Reading a nanobody interface on a Luteibacter yeojuensis antitoxin domain

The surface that the binder covers is made of helices and adjoining loops, with hydrophobic side chains lying among acidic and basic ones. It belongs to the target, an antitoxin Xre/MbcA/ParS-like toxin-binding domain-containing protein from Luteibacter yeojuensis. The binder is a 122-residue nanobody with three binding loops, CDR1, CDR2 and CDR3. All structures and binding effects described here come from computation, and none has been measured.

The target sequence is: MDMLAVLDQASRIDPDRGRVYRWYADDPIAGLGDRTAADLVRAGETSRLLALLREIEAAERSARHVRGK

The starting nanobody is: QVQLQESGGGLVQAGDSLRLSCTTSGSLISYYVVGWFRQAPGEEREFGASISSGGSTDYADSVKGRFTISRDNAKNTVYLQMNSLKAEDTAVYYCAAGAFPSRLRSGVYAYWGQGTQVTVSS

The predicted pose of the binder on its target:
């Protein structure tokens, strides 16, 4: 459930399901102590990760609006 | 917001090396994938290399083994070390950043620099 919530939120930023899953499992996040998304979920930090993803989505939505297609 | 500025471009001879820099800013940069694209005259912009916030790298086949992307988080800078340059490497090189779930090769990139010219003469 927590994994699916994170994957769903991340997919709003990048709709490619394979990249999103690989990011979740394999990509350390420097701003969060070099932990993967999976590490954060296992540590009980799912809500914190979801909040960050929403902040990123909002920032990118604003930037996409001005950069064109 | 993330701001990007490229530097280090110039005119070099085939076989030379050149290092490009992309200075990054903004509150979210430590969560972003940063990379380099290039566009030769009359061609579409193409992927060169990318580095995730955690240091994972990806390279286009045309530059693999010759180019090295690296990241210095203390200086908020991403570097592209270009070795064994060829005339076909002549292009405007753009630094780009996207959300950390995205890989620069295939993802949607929210932020772009203005570009720096690299010219490799025979």
């Amino acid at each position: 459930m927590d994994m699916l919530a994170v994957l769903d939120q991340a997919s709003r930023i990048d709709p490619d399901r394979g990249r999103v899953y690989r990011w979740y499992a394999d990509d350390p996040i420097a701003g969060l102590g070099d932990r993967t998304a999976a590490d954060l979920v296992r540590a009980g930090e799912t809500s914190r990760l979801l909040a960050l993803l929403r902040e990123i989505e909002a920032a990118e939505r604003s930037a996409r609006h001005v950069r064109g297609k | 917001q993330v701001q990007l500025q490229e530097s280090g471009g110039g005119l070099v001879q085939a076989g030379d090396s050149l290092r490009l820099s992309c200075t990054t800013s903004g509150s979210l940069i430590s969560y972003y994938v940063v990379g380099w694209f290039r566009q030769a005259p009359g061609e579409e912009r193409e992927f060169g290399a990318s580095i995730s916030s955690g240091g994972s790298t990806d390279y286009a086949d045309s530059v693999k083994g010759r180019f090295t992307i690296s990241r210095d988080n203390a200086k908020n800078t991403v570097y592209l070390q270009m070795n064994s340059l060829k005339a076909e490497d002549t292009a405007v090189y753009y630094c780009a950043a996207g959300a950390f779930p995205s890989r620069l090769r295939s993802g949607v990139y929210a932020y772009w620099g203005q570009g720096t010219q690299v010219t490799v003469s025979s």

Residues are numbered sequentially along each chain, without an antibody numbering scheme. Every substitution is in the binder. Each candidate is built on and compared with the template, the best design so far, which initially is the starting nanobody.

What does p.Leu28Arg do in CDR1? It is predicted to be deleterious. The template's leucine rests against Glu55 and Ile56 on a target helix. Arginine could in principle pair with the glutamate, but the candidate cannot be placed reliably on the target, so any specific cause remains a guess.

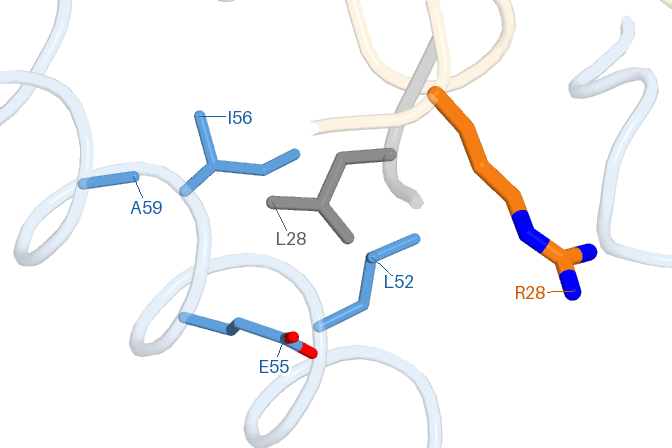
The p.Leu28Arg site beside target Leu52, Glu55, Ile56 and Ala59, with the old side chain gray, the new one orange and target residues blue. These views use one predicted model apiece and draw its polar contacts as dashes; the text goes by what most predictions agree on, which may be fewer bonds.

How does p.Ser56Asp fare in CDR2? The prediction is deleterious, and the binding mode is uncertain. The serine only grazes the target's Asp27, so there is little contact to lose, but bringing a second negative charge near that aspartate may cause repulsion.

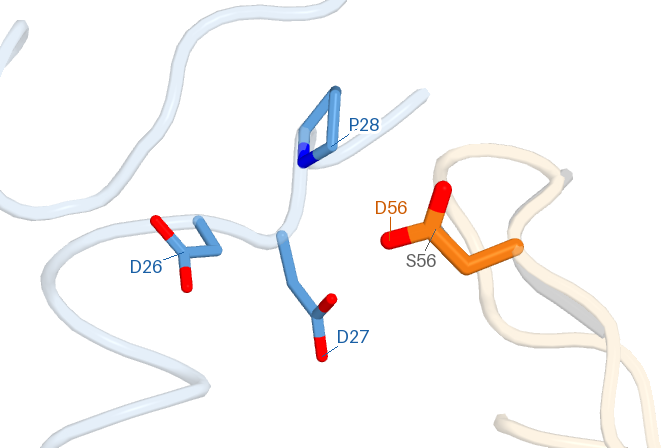
The p.Ser56Asp candidate overlaid on the template's pose, near target Asp26, Asp27 and Pro28.

What follows from pairing p.Ser53Val in CDR2 with p.Ser106Gly in CDR3? Together they are predicted to be deleterious. Ser53 skims the target loop from Pro28 to Ala30, and Ser106 skims target Arg19. Both hydroxyl groups disappear and no dependable arrangement emerges, leaving the role of each substitution unknown.

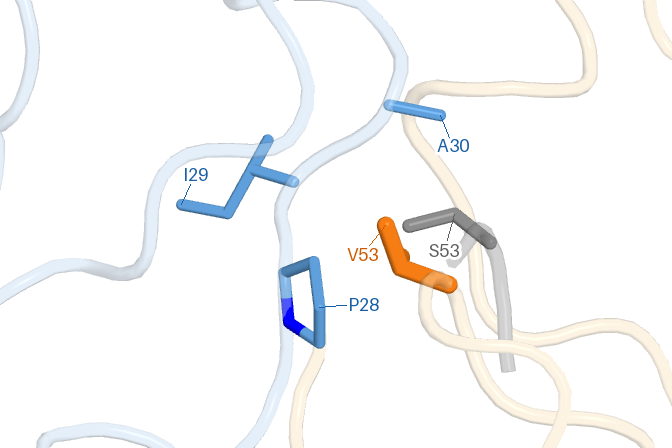
The p.Ser53Val site with target Pro28, Ile29 and Ala30.

What about adding one hydroxyl group to CDR3 with p.Phe100Tyr? This is predicted to be deleterious. The phenylalanine lies against the target's Trp23 and Leu53, whereas the tyrosine candidate has no trustworthy placement. A polar ring tip may be hard to accommodate among such hydrophobic neighbors.

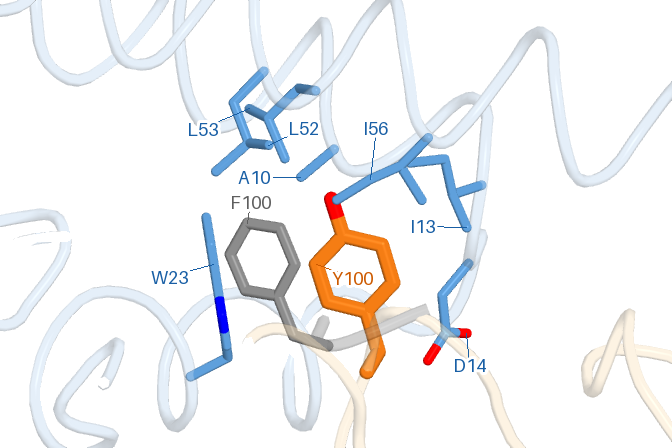
The p.Phe100Tyr site among target residues including Ile13, Trp23, Leu53 and Ile56.

What is the effect of p.Ser102Asp in CDR3? It is predicted to be neutral. Serine has no consistent partner, while aspartate meets target Arg19 and forms a salt bridge, a pairing of opposite charges, with target Arg22. The binder's Pro101 also gains contact with target Asp27, and its Arg103 with target Ile13 and Asp14. These additions do not explain the unchanged outcome, and the template stays.

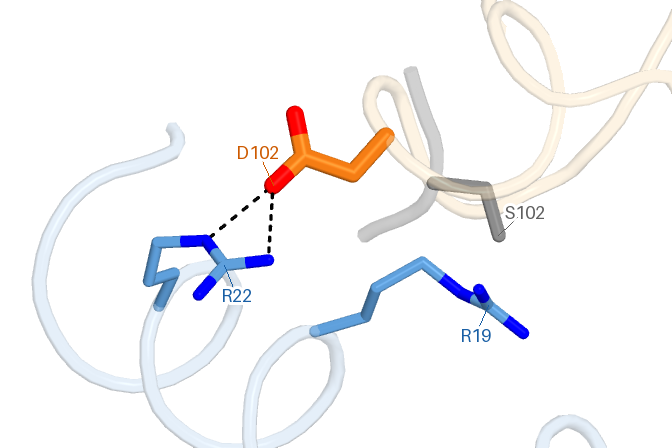
The p.Ser102Asp site by target Arg19 and Arg22, with the template overlaid on the candidate's pose.

What happens when p.Tyr109Ser removes a ring from CDR3? The substitution is predicted to be beneficial and enters the template. Tyrosine only brushes target Arg67, and serine makes no lasting contact. Elsewhere, the binder's Ala99 and Ala110 gain contact with target Ile56 and Ala63, respectively, while its Tyr32 loses packing against target Glu60 and its Arg103 lies near target Arg64. Shedding bulk may let the loop settle differently, though the contacts give no clear cause.

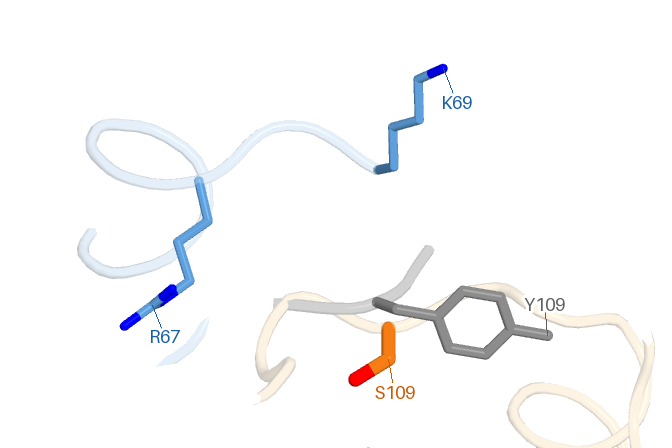
The p.Tyr109Ser site with target Arg67 and Lys69.

And p.Arg103Ser, in the same loop? This too is predicted to be beneficial, and it is carried forward. The arginine touches target Ile13 and Asp14 and hydrogen-bonds to the Ile13 backbone, but sits near the like charge of target Arg64. Serine hydrogen-bonds to Asp14 while staying against it. The binder's Ser106 gains contact with target Arg19, though Ala110 leaves target Ala63. Keeping a polar contact while relieving repulsion plausibly explains the gain.

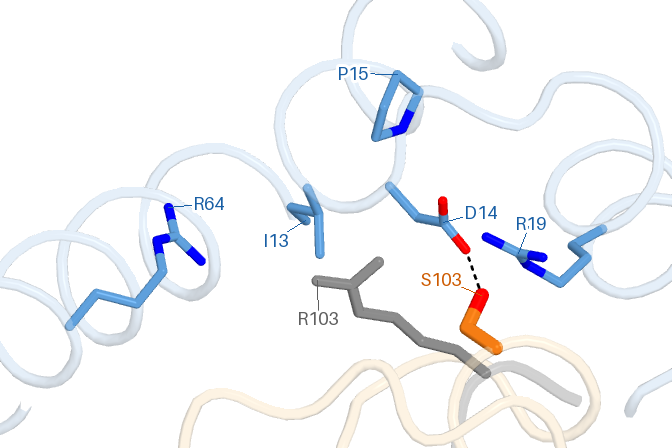
The p.Arg103Ser site with target Ile13, Asp14, Arg19 and Arg64.

How do p.Ser53Arg and p.Pro101Tyr behave together? The pair is predicted to be strongly deleterious. In this template, Ser53 hydrogen-bonds to the backbone of target Ala30 and Pro101 rests on target Asp27. Both larger replacements make only glancing contact, and the binder's Ser103 and Ser106 lose their packing against target Asp14 and Arg19. Added bulk or the loss of proline's rigidity could be responsible.

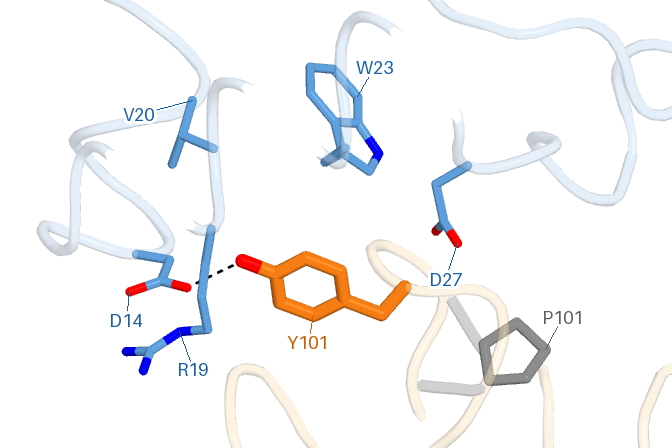
The p.Pro101Tyr site near target Arg19, Trp23 and Asp27, with the template overlaid on the candidate's pose.

Where does p.Leu28Ser lead? Its predicted effect is strongly deleterious. Serine does not keep leucine's contacts with target Glu55 and Ile56. The binder's Tyr32 also loses its hydrogen bond to target Glu60, and Ser106 and Ala110 lose packing. New contacts from Ser109 to the target's Ile13 backbone and from Tyr111 to target Ala59 do not compensate. Leucine's hydrophobic bulk seems to help seat the binder.

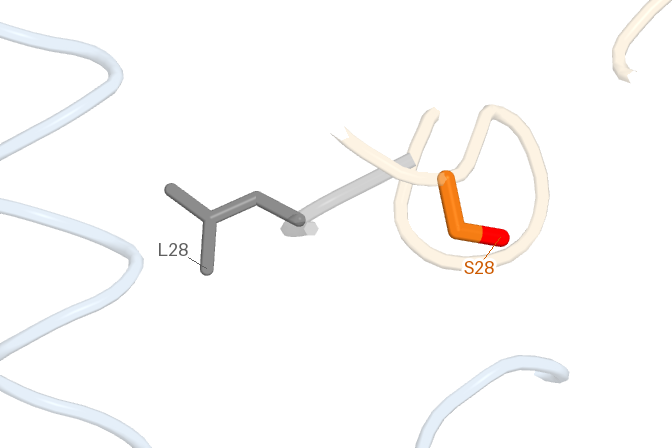
The p.Leu28Ser site, with the template overlaid on the candidate's pose and no target residue near enough to draw.

What comes of combining p.Gly54Ser in CDR2 with p.Ala110Gly in CDR3? The combination is predicted to be beneficial and becomes the template. Position 54 remains in light contact with target Ala30 and Asp34. Position 110 gives up packing against target Glu60 and Arg64, while the binder's Val108 reaches target Asp14. These contacts do not account for the gain, and neither substitution can be credited alone.

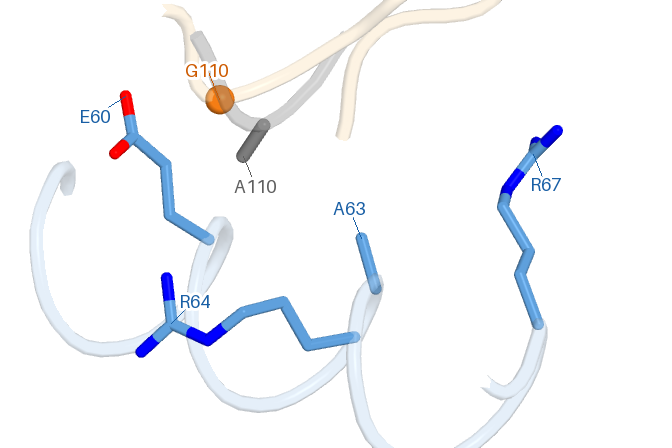
The p.Ala110Gly site with target Glu60, Ala63, Arg64 and Arg67.

What does p.Phe100Asp do to this template? It is predicted to be strongly deleterious. The ring here touches target Ala10, Ile13, Asp14, Trp23 and Leu53, and without it no reliable complex is modelled. Aspartate would probably leave this largely hydrophobic pocket underfilled while putting a negative charge near Asp14.

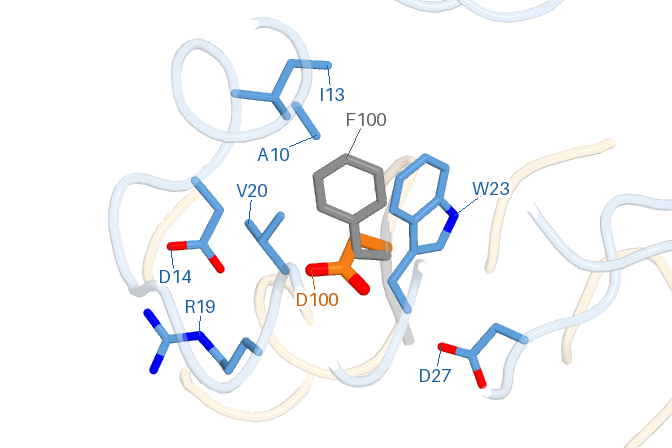
The p.Phe100Asp candidate overlaid on the template's pose, among target residues including Ala10, Ile13, Asp14 and Trp23.

How does the binder respond to p.Tyr31Ser in CDR1 with p.Ser103Gly? The prediction is strongly deleterious, with the placement in doubt. One substitution removes a ring that lies against target Gly31 and Leu52, and the other removes the hydroxyl that bonds to target Asp14. Either loss, or both, may matter.

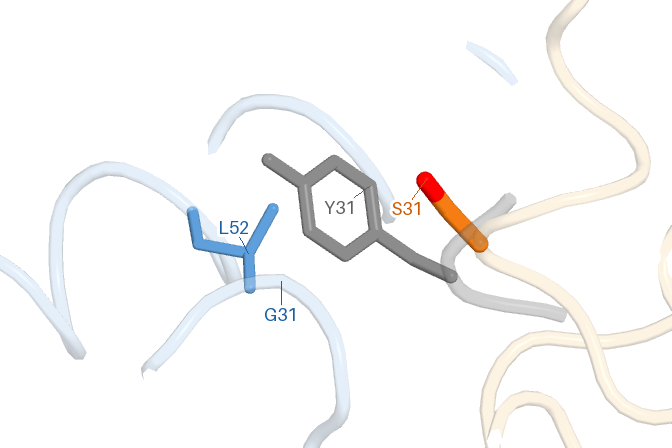
The p.Tyr31Ser candidate overlaid on the template's pose, beside target Gly31 and Leu52.

What about p.Ser53Gln together with p.Tyr111Gly in CDR3? These are predicted to be strongly deleterious. Glutamine makes fuller contact with target Ala30 than serine does, but glycine keeps none of tyrosine's packing against target Glu60 and Ala63. In CDR1, Leu28, Tyr31 and Tyr32 also lose contacts with target Ile56, Gly31 and Glu60, respectively. Tyr111 may brace the interface, although this pair cannot isolate its role.

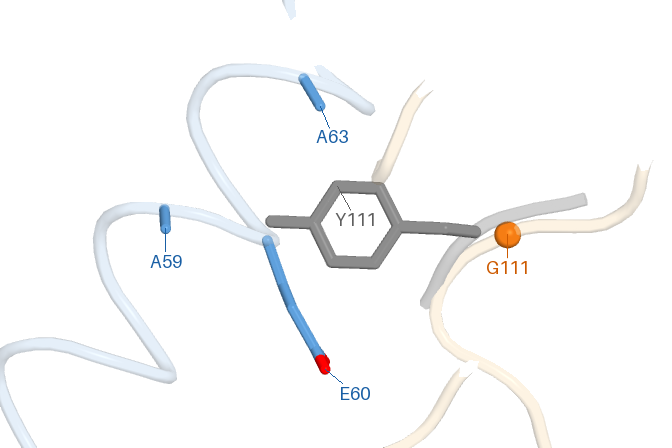
The p.Tyr111Gly site with target Ala59, Glu60 and Ala63.

How does an aromatic ring fare through p.Leu28Tyr? It is predicted to be deleterious. Tyrosine touches target Leu52 and hydrogen-bonds to target Glu55, but abandons Ile56. Although the binder's Tyr111 gains target Ala59, Tyr32 loses its bond to target Glu60 and Val108 leaves target Asp14. Considering arginine and serine as well, leucine's compact nonpolar shape appears to fit this helix best.

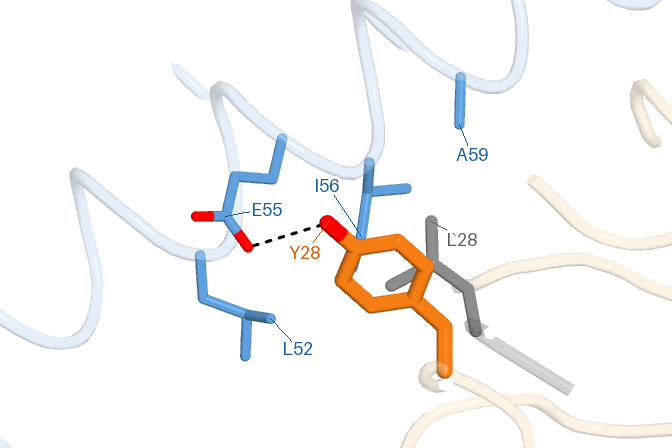
The p.Leu28Tyr site with target Leu52, Glu55, Ile56 and Ala59.

What results from p.Tyr31Leu with p.Gly110Asn? A strongly deleterious effect is predicted, and the candidate has no convincing binding mode. Leucine may not reproduce the flat ring's fit against target Gly31 and Leu52, or asparagine may crowd target Glu60, which glycine scarcely reaches. Both candidates lacking Tyr31 carry a second substitution, so the evidence for that ring is only suggestive.

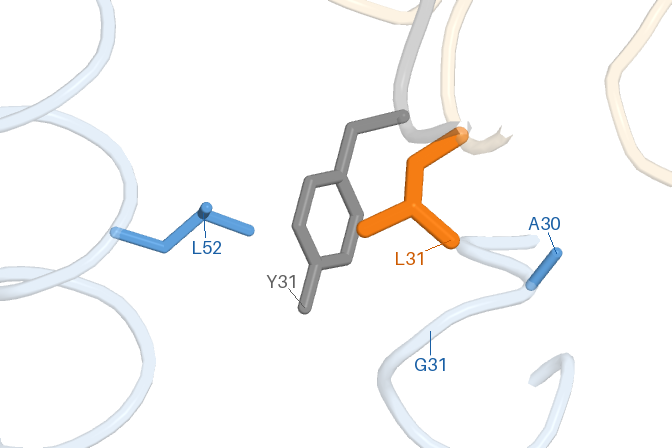
The p.Tyr31Leu candidate overlaid on the template's pose, near target Ala30, Gly31 and Leu52.

What does a positive charge do through p.Tyr32Arg in CDR1? The substitution is predicted to be deleterious. Tyrosine lies against target Ile56 and Glu60 and hydrogen-bonds to the latter. Arginine forms a salt bridge with Glu60 but loses the packing, and the binder's Val108 leaves target Asp14. The charge pair apparently cannot replace a side chain that serves both a nonpolar and a polar partner.

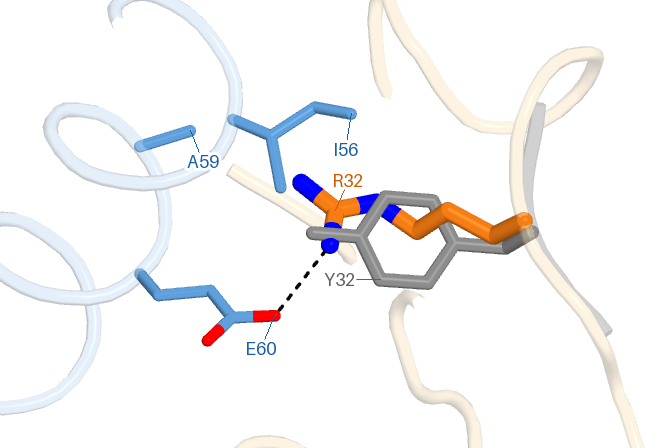
The p.Tyr32Arg site with target Ile56, Ala59 and Glu60.

What happens with the larger ring system of p.Phe100Trp? It is predicted to be strongly deleterious. Tryptophan keeps most of phenylalanine's target partners and hydrogen-bonds to Asp14, but loses Leu53. The binder's Ser103 and Val108 both lose target Asp14, which a new bond from the Gly110 backbone to target Arg67 does not offset. Alongside tyrosine and aspartate, this suggests a pocket selective for both size and nonpolar character.

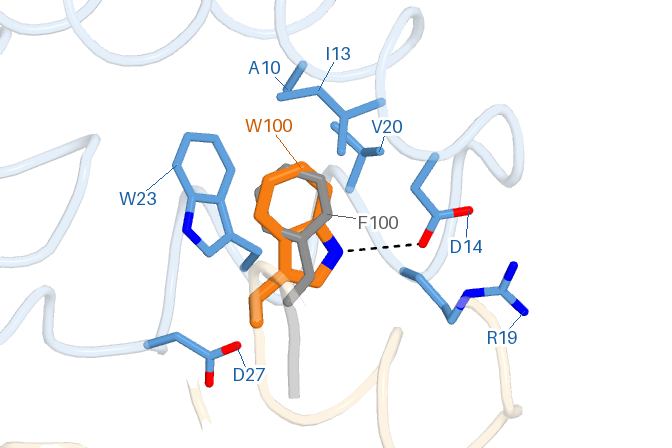
The p.Phe100Trp site among target residues including Ala10, Ile13, Asp14 and Trp23.

How does p.Ser102Glu turn out? It is predicted to be beneficial and joins the template. Serine here touches only target Arg19, whereas glutamate lies against both Arg19 and Arg22 and forms a salt bridge with Arg22. The binder's Ser54 also gains a hydrogen bond to the backbone of target Pro28. Aspartate makes the same bridge with a neutral outcome, so glutamate's extra reach may matter, though the two are tested on different templates.

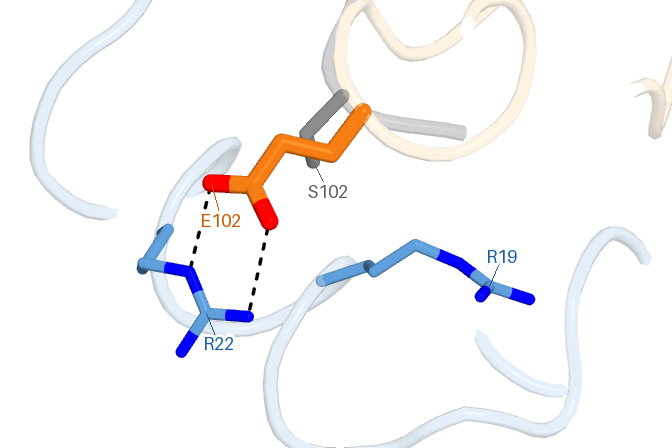
The p.Ser102Glu site with target Arg19 and Arg22.

What is the effect of p.Val33Ala in CDR1 with p.Gly110Ala? The pair is predicted to be beneficial and is adopted. Neither residue at position 33 touches the target consistently. The restored Ala110 packs against target Glu60 and Arg64, and Ala99 gains target Ile56, while Tyr32 and Val108 lose packing against target Glu60 and Asp14. The methyl group at 110 may help, but an indirect effect of Ala33 cannot be excluded.

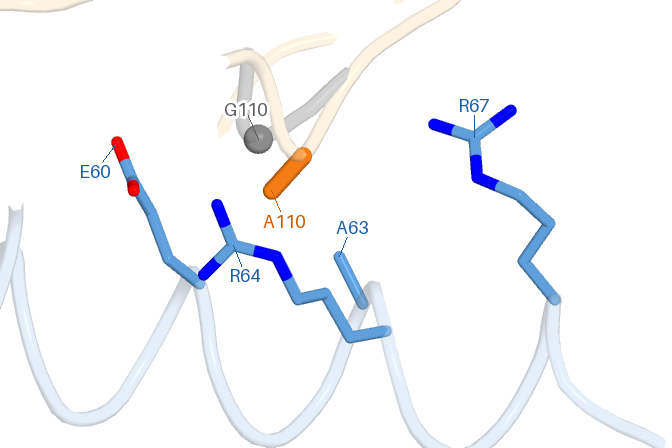
The p.Gly110Ala site with target Glu60, Ala63, Arg64 and Arg67.

That candidate is the best design overall, predicted to bind far better than the start and with a confidently modelled interface. It carries p.Val33Ala, p.Gly54Ser, p.Ser102Glu, p.Arg103Ser and p.Tyr109Ser, with position 110 back at its original alanine.

Its sequence is: QVQLQESGGGLVQAGDSLRLSCTTSGSLISYYAVGWFRQAPGEEREFGASISSSGSTDYADSVKGRFTISRDNAKNTVYLQMNSLKAEDTAVYYCAAGAFPESLRSGVSAYWGQGTQVTVSS

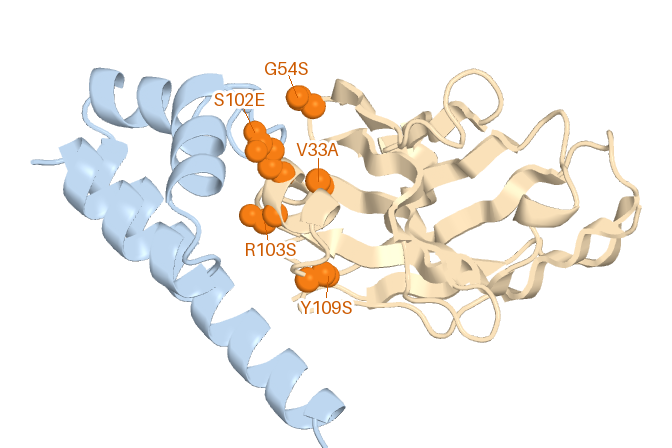
The final complex, with the target pale blue, the binder pale orange and side chains that differ from the start as orange spheres.

The predictions favor a binder anchored by closely fitted hydrophobic side chains. Phe100 occupies the target pocket formed by Ala10, Ile13, Asp14, Val20, Trp23 and Leu53, while Leu28 and Tyr32 cover target Ile56, with Tyr32 also bonding to target Glu60. With less direct evidence, they favor keeping Tyr31 against target Ile29, Gly31, Leu32 and Leu52, Tyr111 against target Glu60 and Ala63, and Pro101 against target Asp27.

Around these anchors, the favored pattern is a glutamate at 102 facing target Arg19 and Arg22, a serine at 103 bonding to target Asp14, and small residues at 109 and 110. Serines at 53 and 54 bond to the target's loop backbone, although neither is tested alone. The predictions argue against replacing Phe100 or Leu28 with larger, smaller or charged side chains, against an acid at 56 near target Asp27, and against arginine at 103 near target Arg64. They also disfavor trading established packing for a new hydrogen bond or salt bridge.